# Shaping a minibinder for a TetR/AcrR regulator

Our target is a TetR/AcrR family transcriptional regulator from Actinomycetota: MADAASEPRRNGRSTDTHQRIHEVALDLFLQRGFSHTTLQDIADELGLTRAALYYHYRSKDDLIASLIQPAKDAVDAFLDHAQRTDPPARELLEGFFDLNYRHRRIFLALVRDPTGLGSVDAEGWVTELAATAQRLLAGDDPTPDGRIRAVVAINGLSRCATVLPDIPHDELRRRSVDLGLQILEDQR

We start from this 63-residue minibinder: FLLEPVLPLNRLHRELRERAREAYAGASPEAQRRAEEAVDRIIEGLARRMFPDEMRVVDELAA

A model of the two together, with the target as the first chain:
Amino acid sequence: MADAASEPRRNGRSTDTHQRIHEVALDLFLQRGFSHTTLQDIADELGLTRAALYYHYRSKDDLIASLIQPAKDAVDAFLDHAQRTDPPARELLEGFFDLNYRHRRIFLALVRDPTGLGSVDAEGWVTELAATAQRLLAGDDPTPDGRIRAVVAINGLSRCATVLPDIPHDELRRRSVDLGLQILEDQR
Amino acid sequence: FLLEPVLPLNRLHRELRERAREAYAGASPEAQRRAEEAVDRIIEGLARRMFPDEMRVVDELAA
């Protein structure tokens, strides 16, 4: 229950079970890496049989793909919206921070053990989203300076969201976005 | 994005897996699994060396 205390419980639909599987799987993948975690390991942690877990995911690759999909969907939706509406730079930076921060666990798991990327066709998607994000920040027909600023801002922001866990979320977001915006707006 | 620097390792992983499949095509299924596992260990080891800041965060999150 993500809402208020005493709110009605959502029923035990397969969505709730998938979320439990995702949480446990992601914890194990962060702890051990994809290549050292089996479906049996995940089933054991959940108190399920292997057969019960197979009902939800046919393979480890299928489970990994399902962990990546929400992040992919969120990024795709954000970039699609931004391309159509051309929002202010601050909104773009806030969105990029939020995407990286919200999905940092699956992103870090994939950095920890890149063999997980074999479960999805990630190369084209990652390359295209990076290019799209940079174009949105640099604007139409940018100068070399504008392109450099966009690259610095987006990469700095993305790393702040993922590799500085000791800084409280609100402070990190505000400072990172403010600095990214200063970089984009300082025109020489 | 955070994943862009990982793409070269992903390409290497696919190439090494393909080479292992070719080299062990006549071997037992068990030997084929071991060869693939060895490839996976190589890739994971490289990632740990290449991305030390990310690994530090991963270790903290797993604790």
């Amino acid at each position: 229950m993500a809402d208020a205390a005493s709110e009605p419980r959502r029923n035990g639909r397969s969505t709730d079970t998938h979320q439990r599987i995702h949480e446990v799987a992601l914890d194990l993948f962060l702890q051990r890496g994809f290549s050292h975690t089996t479906l049996q390991d995940i089933a054991d942690e959940l108190g399920l049989t292997r057969a019960a877990l197979y009902y939800h995911y046919r393979s480890k690759d299928d489970l990994i793909a399902s962990l990546i999909q929400p992040a992919k969907d969120a990024v795709d939706a954000f970039l699609d919206h931004a391309q159509r509406t051309d929002p202010p730079a601050r909104e773009l930076l806030e969105g990029f921070f939020d995407l990286n921060y919200r999905h940092r666990r699956i992103f870090l798991a994939l950095v920890r053990d890149p063999t997980g990327l074999g479960s999805v066709d990630a190369e084209g998607w990652v390359t295209e989203l990076a290019a799209t994000a940079q174009r949105l920040l640099a604007g139409d027909d940018p100068t070399p300076d504008g392109r450099i600023r966009a690259v610095v801002a987006i990469n700095g922001l993305s790393r702040c969201a993922t590799v500085l866990p000791d800084i409280p979320h609100d402070e990190l977001r505000r400072r990172s976005v403010d600095l990214g915006l200063q970089i984009l707006e300082d025109q020489r | 994005f955070l994943l862009e620097p990982v793409l070269p390792l992903n390409r290497l992983h696919r190439e090494l897996r393909e080479r292992a499949r070719e080299a062990y095509a006549g071997a037992s299924p068990e030997a084929q699994r071991r060869a693939e596992e060895a490839v996976d260990r190589i890739i994971e080891g490289l990632a740990r060396r290449m991305f030390p800041d990310e690994m530090r965060v991963v270790d903290e999150l797993a604790a």

The site is mostly helical. The binder's opening loop and first helix meet target F107, L117 and V126, its second helix lies against target H36 and P114, and its third reaches target L108, R112 and R159. Every structure and every verdict on binding here comes from prediction, not measurement.

## R41->E/M55->S

Binder R41, in helix 2, has no lasting target contact; M55, in helix 3, rests on target V111 and R112. How do these mutations affect the favourability of binding?

It is predicted to rise, making this candidate the current lead. E41 grazes target H36 and S55 grazes target R112, which gains a salt bridge to binder D59. Serine may leave that arginine room to pair, though neither mutation is tested alone.

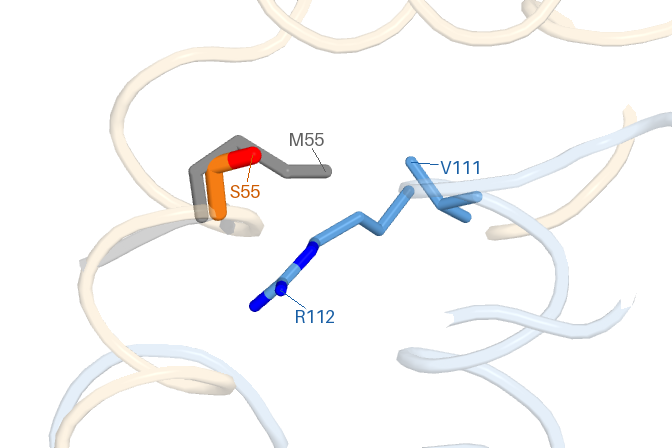
M55->S beside target V111 and R112, with the old side chain gray, the new one orange and target residues blue. Throughout, dashed lines are the polar contacts of just the one model drawn; only those that persist from model to model count as bonds in the text.

## N10->F/D40->V

Binder N10, in helix 1, touches target L117; D40, in helix 2, touches target T115. Is binding up, down or flat?

Up, in the prediction, and both mutations stay. F10 covers target L117 and G118, while V40 meets target S35. Burying nonpolar side chains in place of polar ones plausibly explains the joint gain.

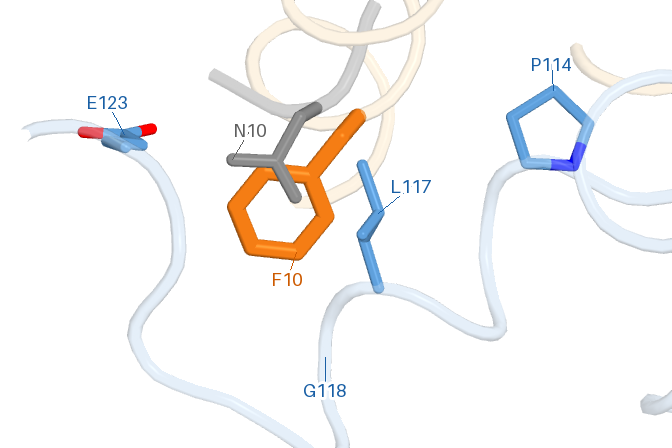
N10->F near target P114, L117, G118 and E123.

## L9->K/L61->H

Binder L9, in helix 1, leans on target P114, and L61, in helix 3, on target L30. Would these mutations help or hurt?

They are predicted to hurt badly, so we keep the current lead. The candidate cannot be placed reliably on the target. Perhaps these nonpolar contacts tolerate charged or polar replacements poorly.

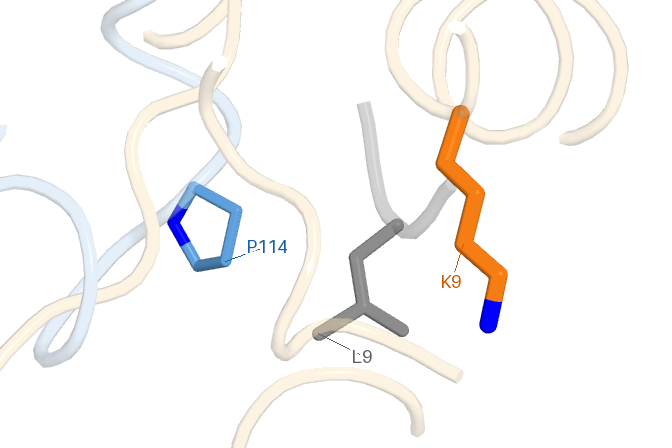
L9->K overlaid on the earlier pose, beside target P114.

## L2->I

In the opening loop, binder L2 touches target V75. Would isoleucine here outcompete the current lead?

No, it is expected to lose, and leucine stays. I2 lies against target F107, L108, V111 and T162 instead. Branching nearer the backbone may steer the side chain away from leucine's seat.

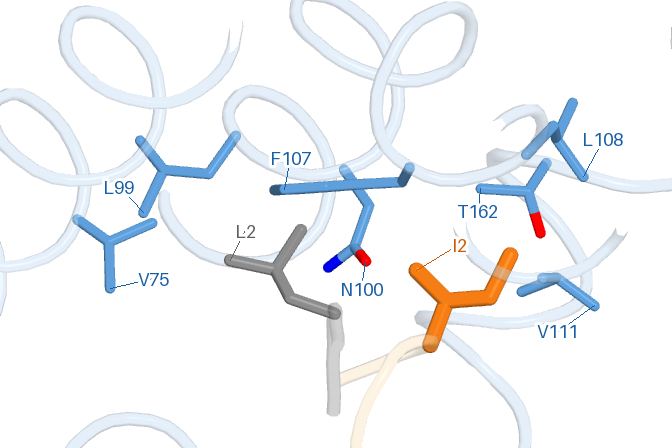
L2->I among target V75, F107, L108, V111 and T162.

## L7->R/E60->Q

Binder L7, in helix 1, meets target E123 and V126; E60, in helix 3, skims target P165. Which binds more strongly, this candidate or the current lead?

The current lead, by a wide predicted margin, so it stays. No dependable binding arrangement emerges. Arginine may be costly to bury against target V126, but its effect is not isolated.

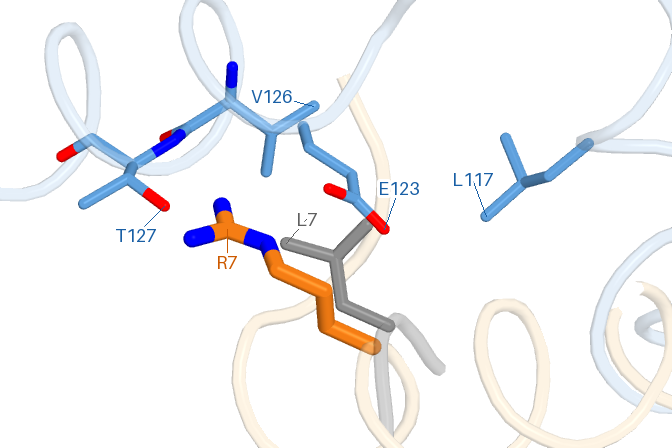
L7->R overlaid on the earlier pose, near target E123 and V126.

## E37->D/E54->A

Binder E37, in helix 2, has no regular target partner. E54, in helix 3, lies against target L108, V111 and V163 and forms a salt bridge with target R159. Does binding become more favourable or less?

Less, as modelled, and we keep neither mutation. D37 remains unengaged, while A54 loses the bridge and only brushes the nonpolar patch. Glutamate probably supplies useful reach as well as charge.

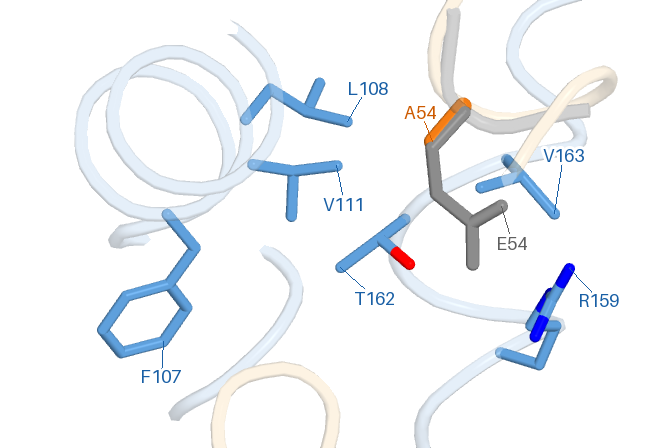
E54->A among target L108, V111, R159 and V163.

## H13->Y/E41->Q

Binder H13, in helix 1, rests on target T115; E41, in helix 2, now has no persistent contact. Does binding go up, go down or stay flat?

Predicted binding goes up, and both mutations join the current lead. Y13 still touches target T115, Q41 stays free, and binder V6 gains contact with target P114. The larger ring may fit better, but the contacts offer little explanation.

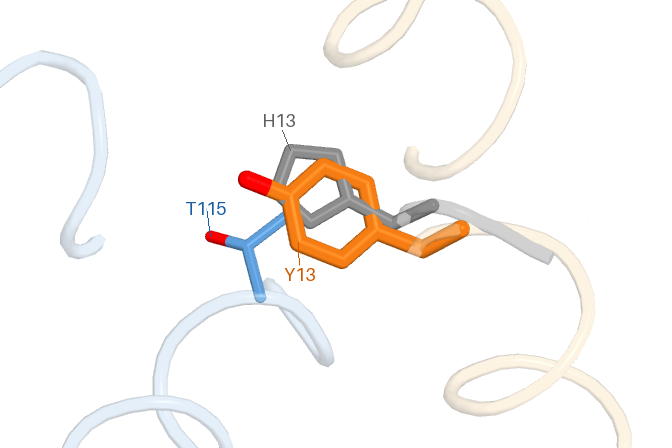
H13->Y beside target T115.

## L2->F/V40->D

Binder L2 now touches target V75, N100 and F107, while V40 touches target S35. Do these mutations help the interaction or harm it?

The predicted harm is large, so both are dropped. F2 shifts to target F107, L108, V111 and T162, as isoleucine does, and D40 meets target S35 and T115. A displaced loop side chain, the returning charge, or both could be responsible.

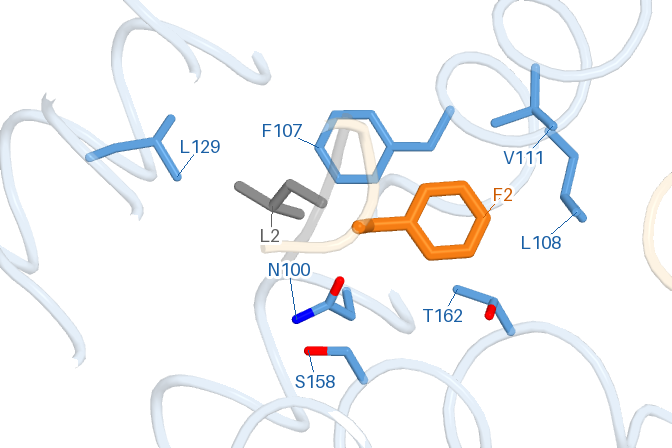
L2->F among target N100, F107, L108, V111 and T162.

## L2->A/D53->K

Binder L2 has those same partners; D53, in helix 3, pairs with target R159 and touches target V163. Could this candidate outcompete the current lead?

No, it is expected to lose heavily, and we set it aside. Its placement is too uncertain to read contacts from. Alanine may leave a gap, and lysine may repel target R159.

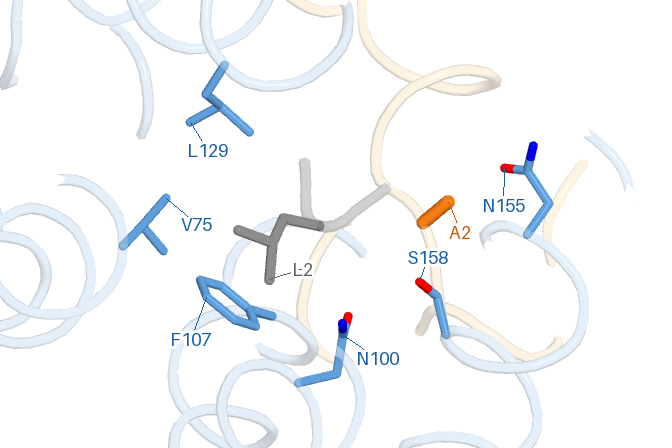
L2->A overlaid on the earlier pose, near target V75, N100 and F107.

## A47->S

Binder A47, in helix 2, sits against target P114. Which holds the target more strongly, alanine or serine?

Serine is predicted to be stronger and enters the current lead. S47 keeps the proline contact and adds a hydrogen bond to the backbone of target V111. A small hydroxyl finding a partner without much crowding is the likely benefit.

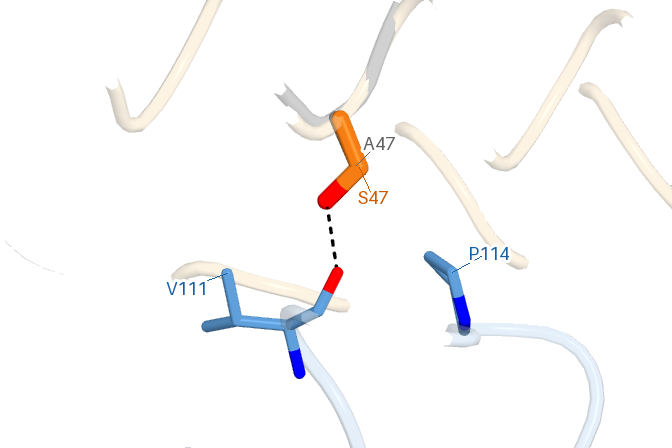
A47->S beside target V111 and P114.

## E44->M

Binder E44, in helix 2, forms a hydrogen bond with target H36 and a salt bridge with target R112, but presses against the target's like-charged D113. What does methionine do to the favourability of binding?

The prediction is about unchanged, so E44 stays. M44 lies against target H36 and D113 without the polar bonds. Lost attraction and relieved repulsion may roughly cancel.

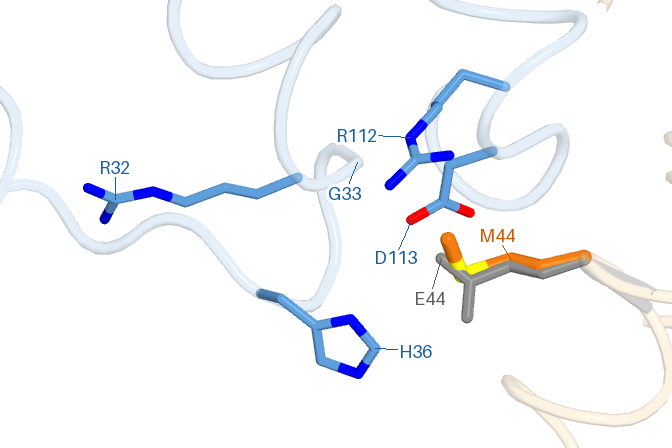
E44->M near target H36, R112 and D113.

## L2->I/D53->E

Binder L2 touches target V75 and now has a backbone hydrogen bond with target N100; D53 still meets target R159 and V163. Up, down or flat?

Computed binding goes down, and the current lead stands. I2 moves to target F107, V111 and T162, while E53 keeps target V163 but loses the salt bridge. Since isoleucine alone also loses, it is the likelier cause.

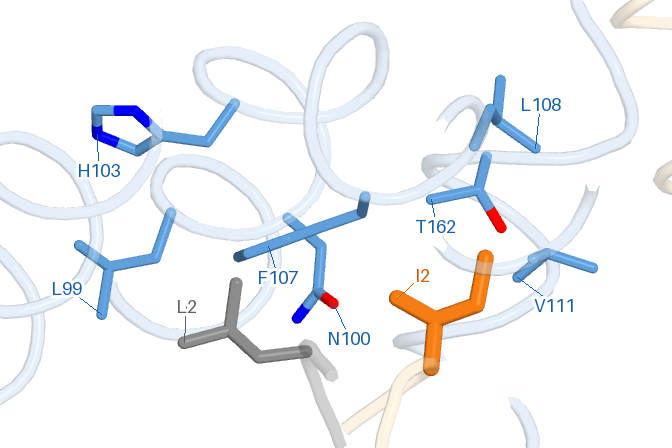
L2->I among target N100, F107, V111 and T162.

## E22->R/D53->E

Binder E22, in helix 1, has no stable target contact, while D53 bridges to target R159 and touches target V163. Would this pair help or hurt?

Neither, really, by prediction, so we keep the current lead. R22 remains unengaged, and E53 again retains only target V163. This salt bridge therefore seems dispensable, at least while the position stays acidic.

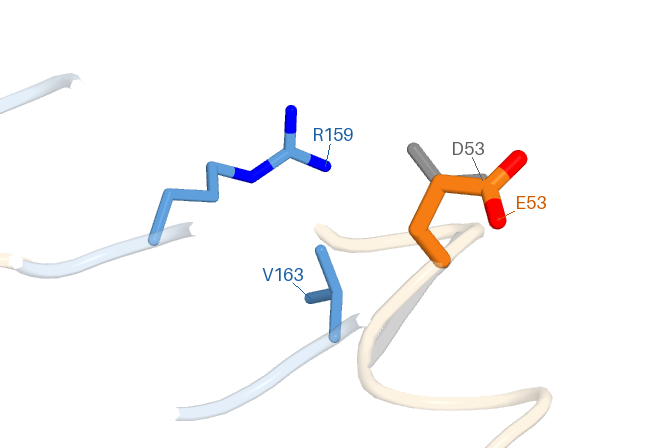
D53->E beside target R159 and V163.

## F1->M

At the tip of the opening loop, binder F1 nestles among target V75, F96, N100, A130, A133 and I154. Would methionine win a competition with the current lead?

No, it is predicted to lose, and F1 stays. M1 makes only glancing contacts, including target F96 and A130, and binder L2 loses its hold on target V75 and N100. The rigid ring probably fills this pocket better and steadies its neighbour.

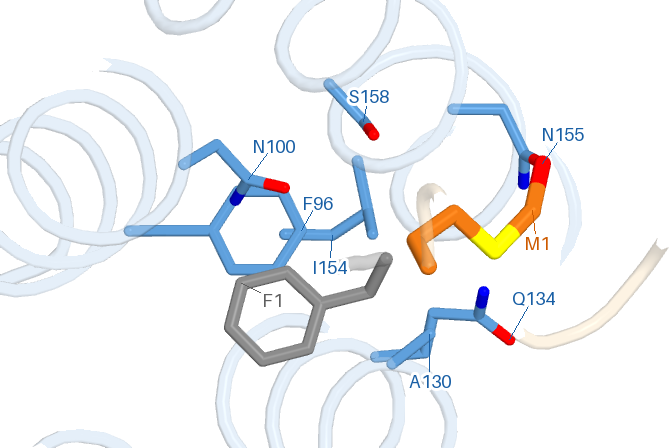
F1->M among target F96, N100, A130 and I154.

## R11->E

Binder R11, in helix 1, forms a salt bridge with target E123. How does the charge-reversed candidate rank against the current lead?

Their predicted strengths look equivalent, and R11 stays. E11 puts like charges close together at target E123, so the contacts do not explain the tie. Surrounding water may soften both attraction and repulsion.

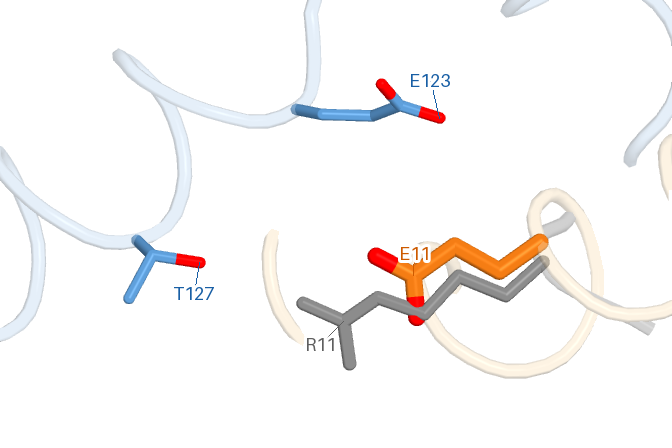
R11->E near target E123 and T127.

## V40->K/A62->G

Binder V40, in helix 2, now touches target S35 and T115; A62, in helix 3, touches target Q31. How does the favourability of binding respond?

It is predicted to fall sharply, and neither mutation is kept. K40 retains the same partners, G62 only skims target L30 and Q31, and binder L2 loses its hydrogen bond with target N100. Lysine may be costly to strip of water, and glycine may fray the helix; we cannot separate the two.

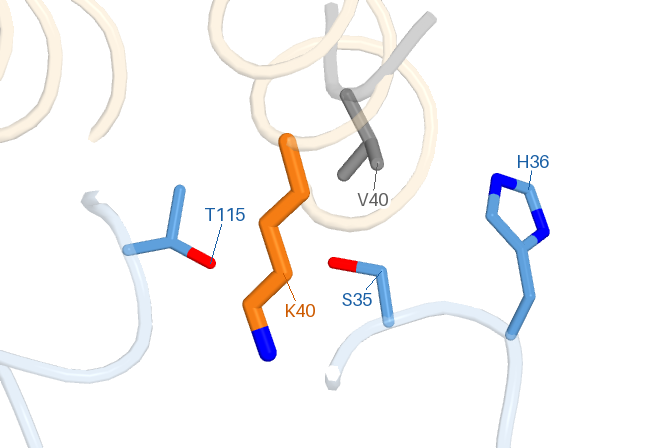
V40->K near target S35, H36 and T115.

## What this target wants

The best design overall carries N10->F/H13->Y/D40->V/R41->Q/A47->S/M55->S and is predicted to bind far better than the start, with a confidently modelled interface.

Its sequence is: FLLEPVLPLFRLYRELRERAREAYAGASPEAQRRAEEAVVQIIEGLSRRMFPDESRVVDELAA

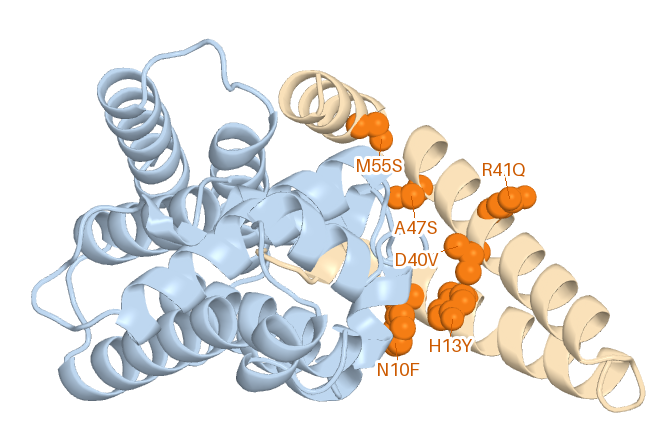
The final complex, with the target pale blue, the binder pale orange and side chains that differ from the start as orange spheres.

The clearest preferences come from single mutations. The predictions favour an aromatic binder F1 in the pocket around target F96, leucine at position 2 against target V75, and a small hydrogen-bonding S47 beside the backbone of target V111.

Less certainly, because the mutations come in pairs, they favour aromatic rings at binder positions 10 and 13, nonpolar valine at 40, small serine at 55, leucines at 7, 9 and 61, and a glutamate at 54 that reaches target R159. The salt bridges of binder R11, E44 and D53 appear more negotiable.

The predictions disfavour reshaping the binder's first two side chains. They also disfavour candidates that put charge at 7, 9 or 40, lysine at 53 or glycine at 62, although each of those changes has a companion that may share the blame.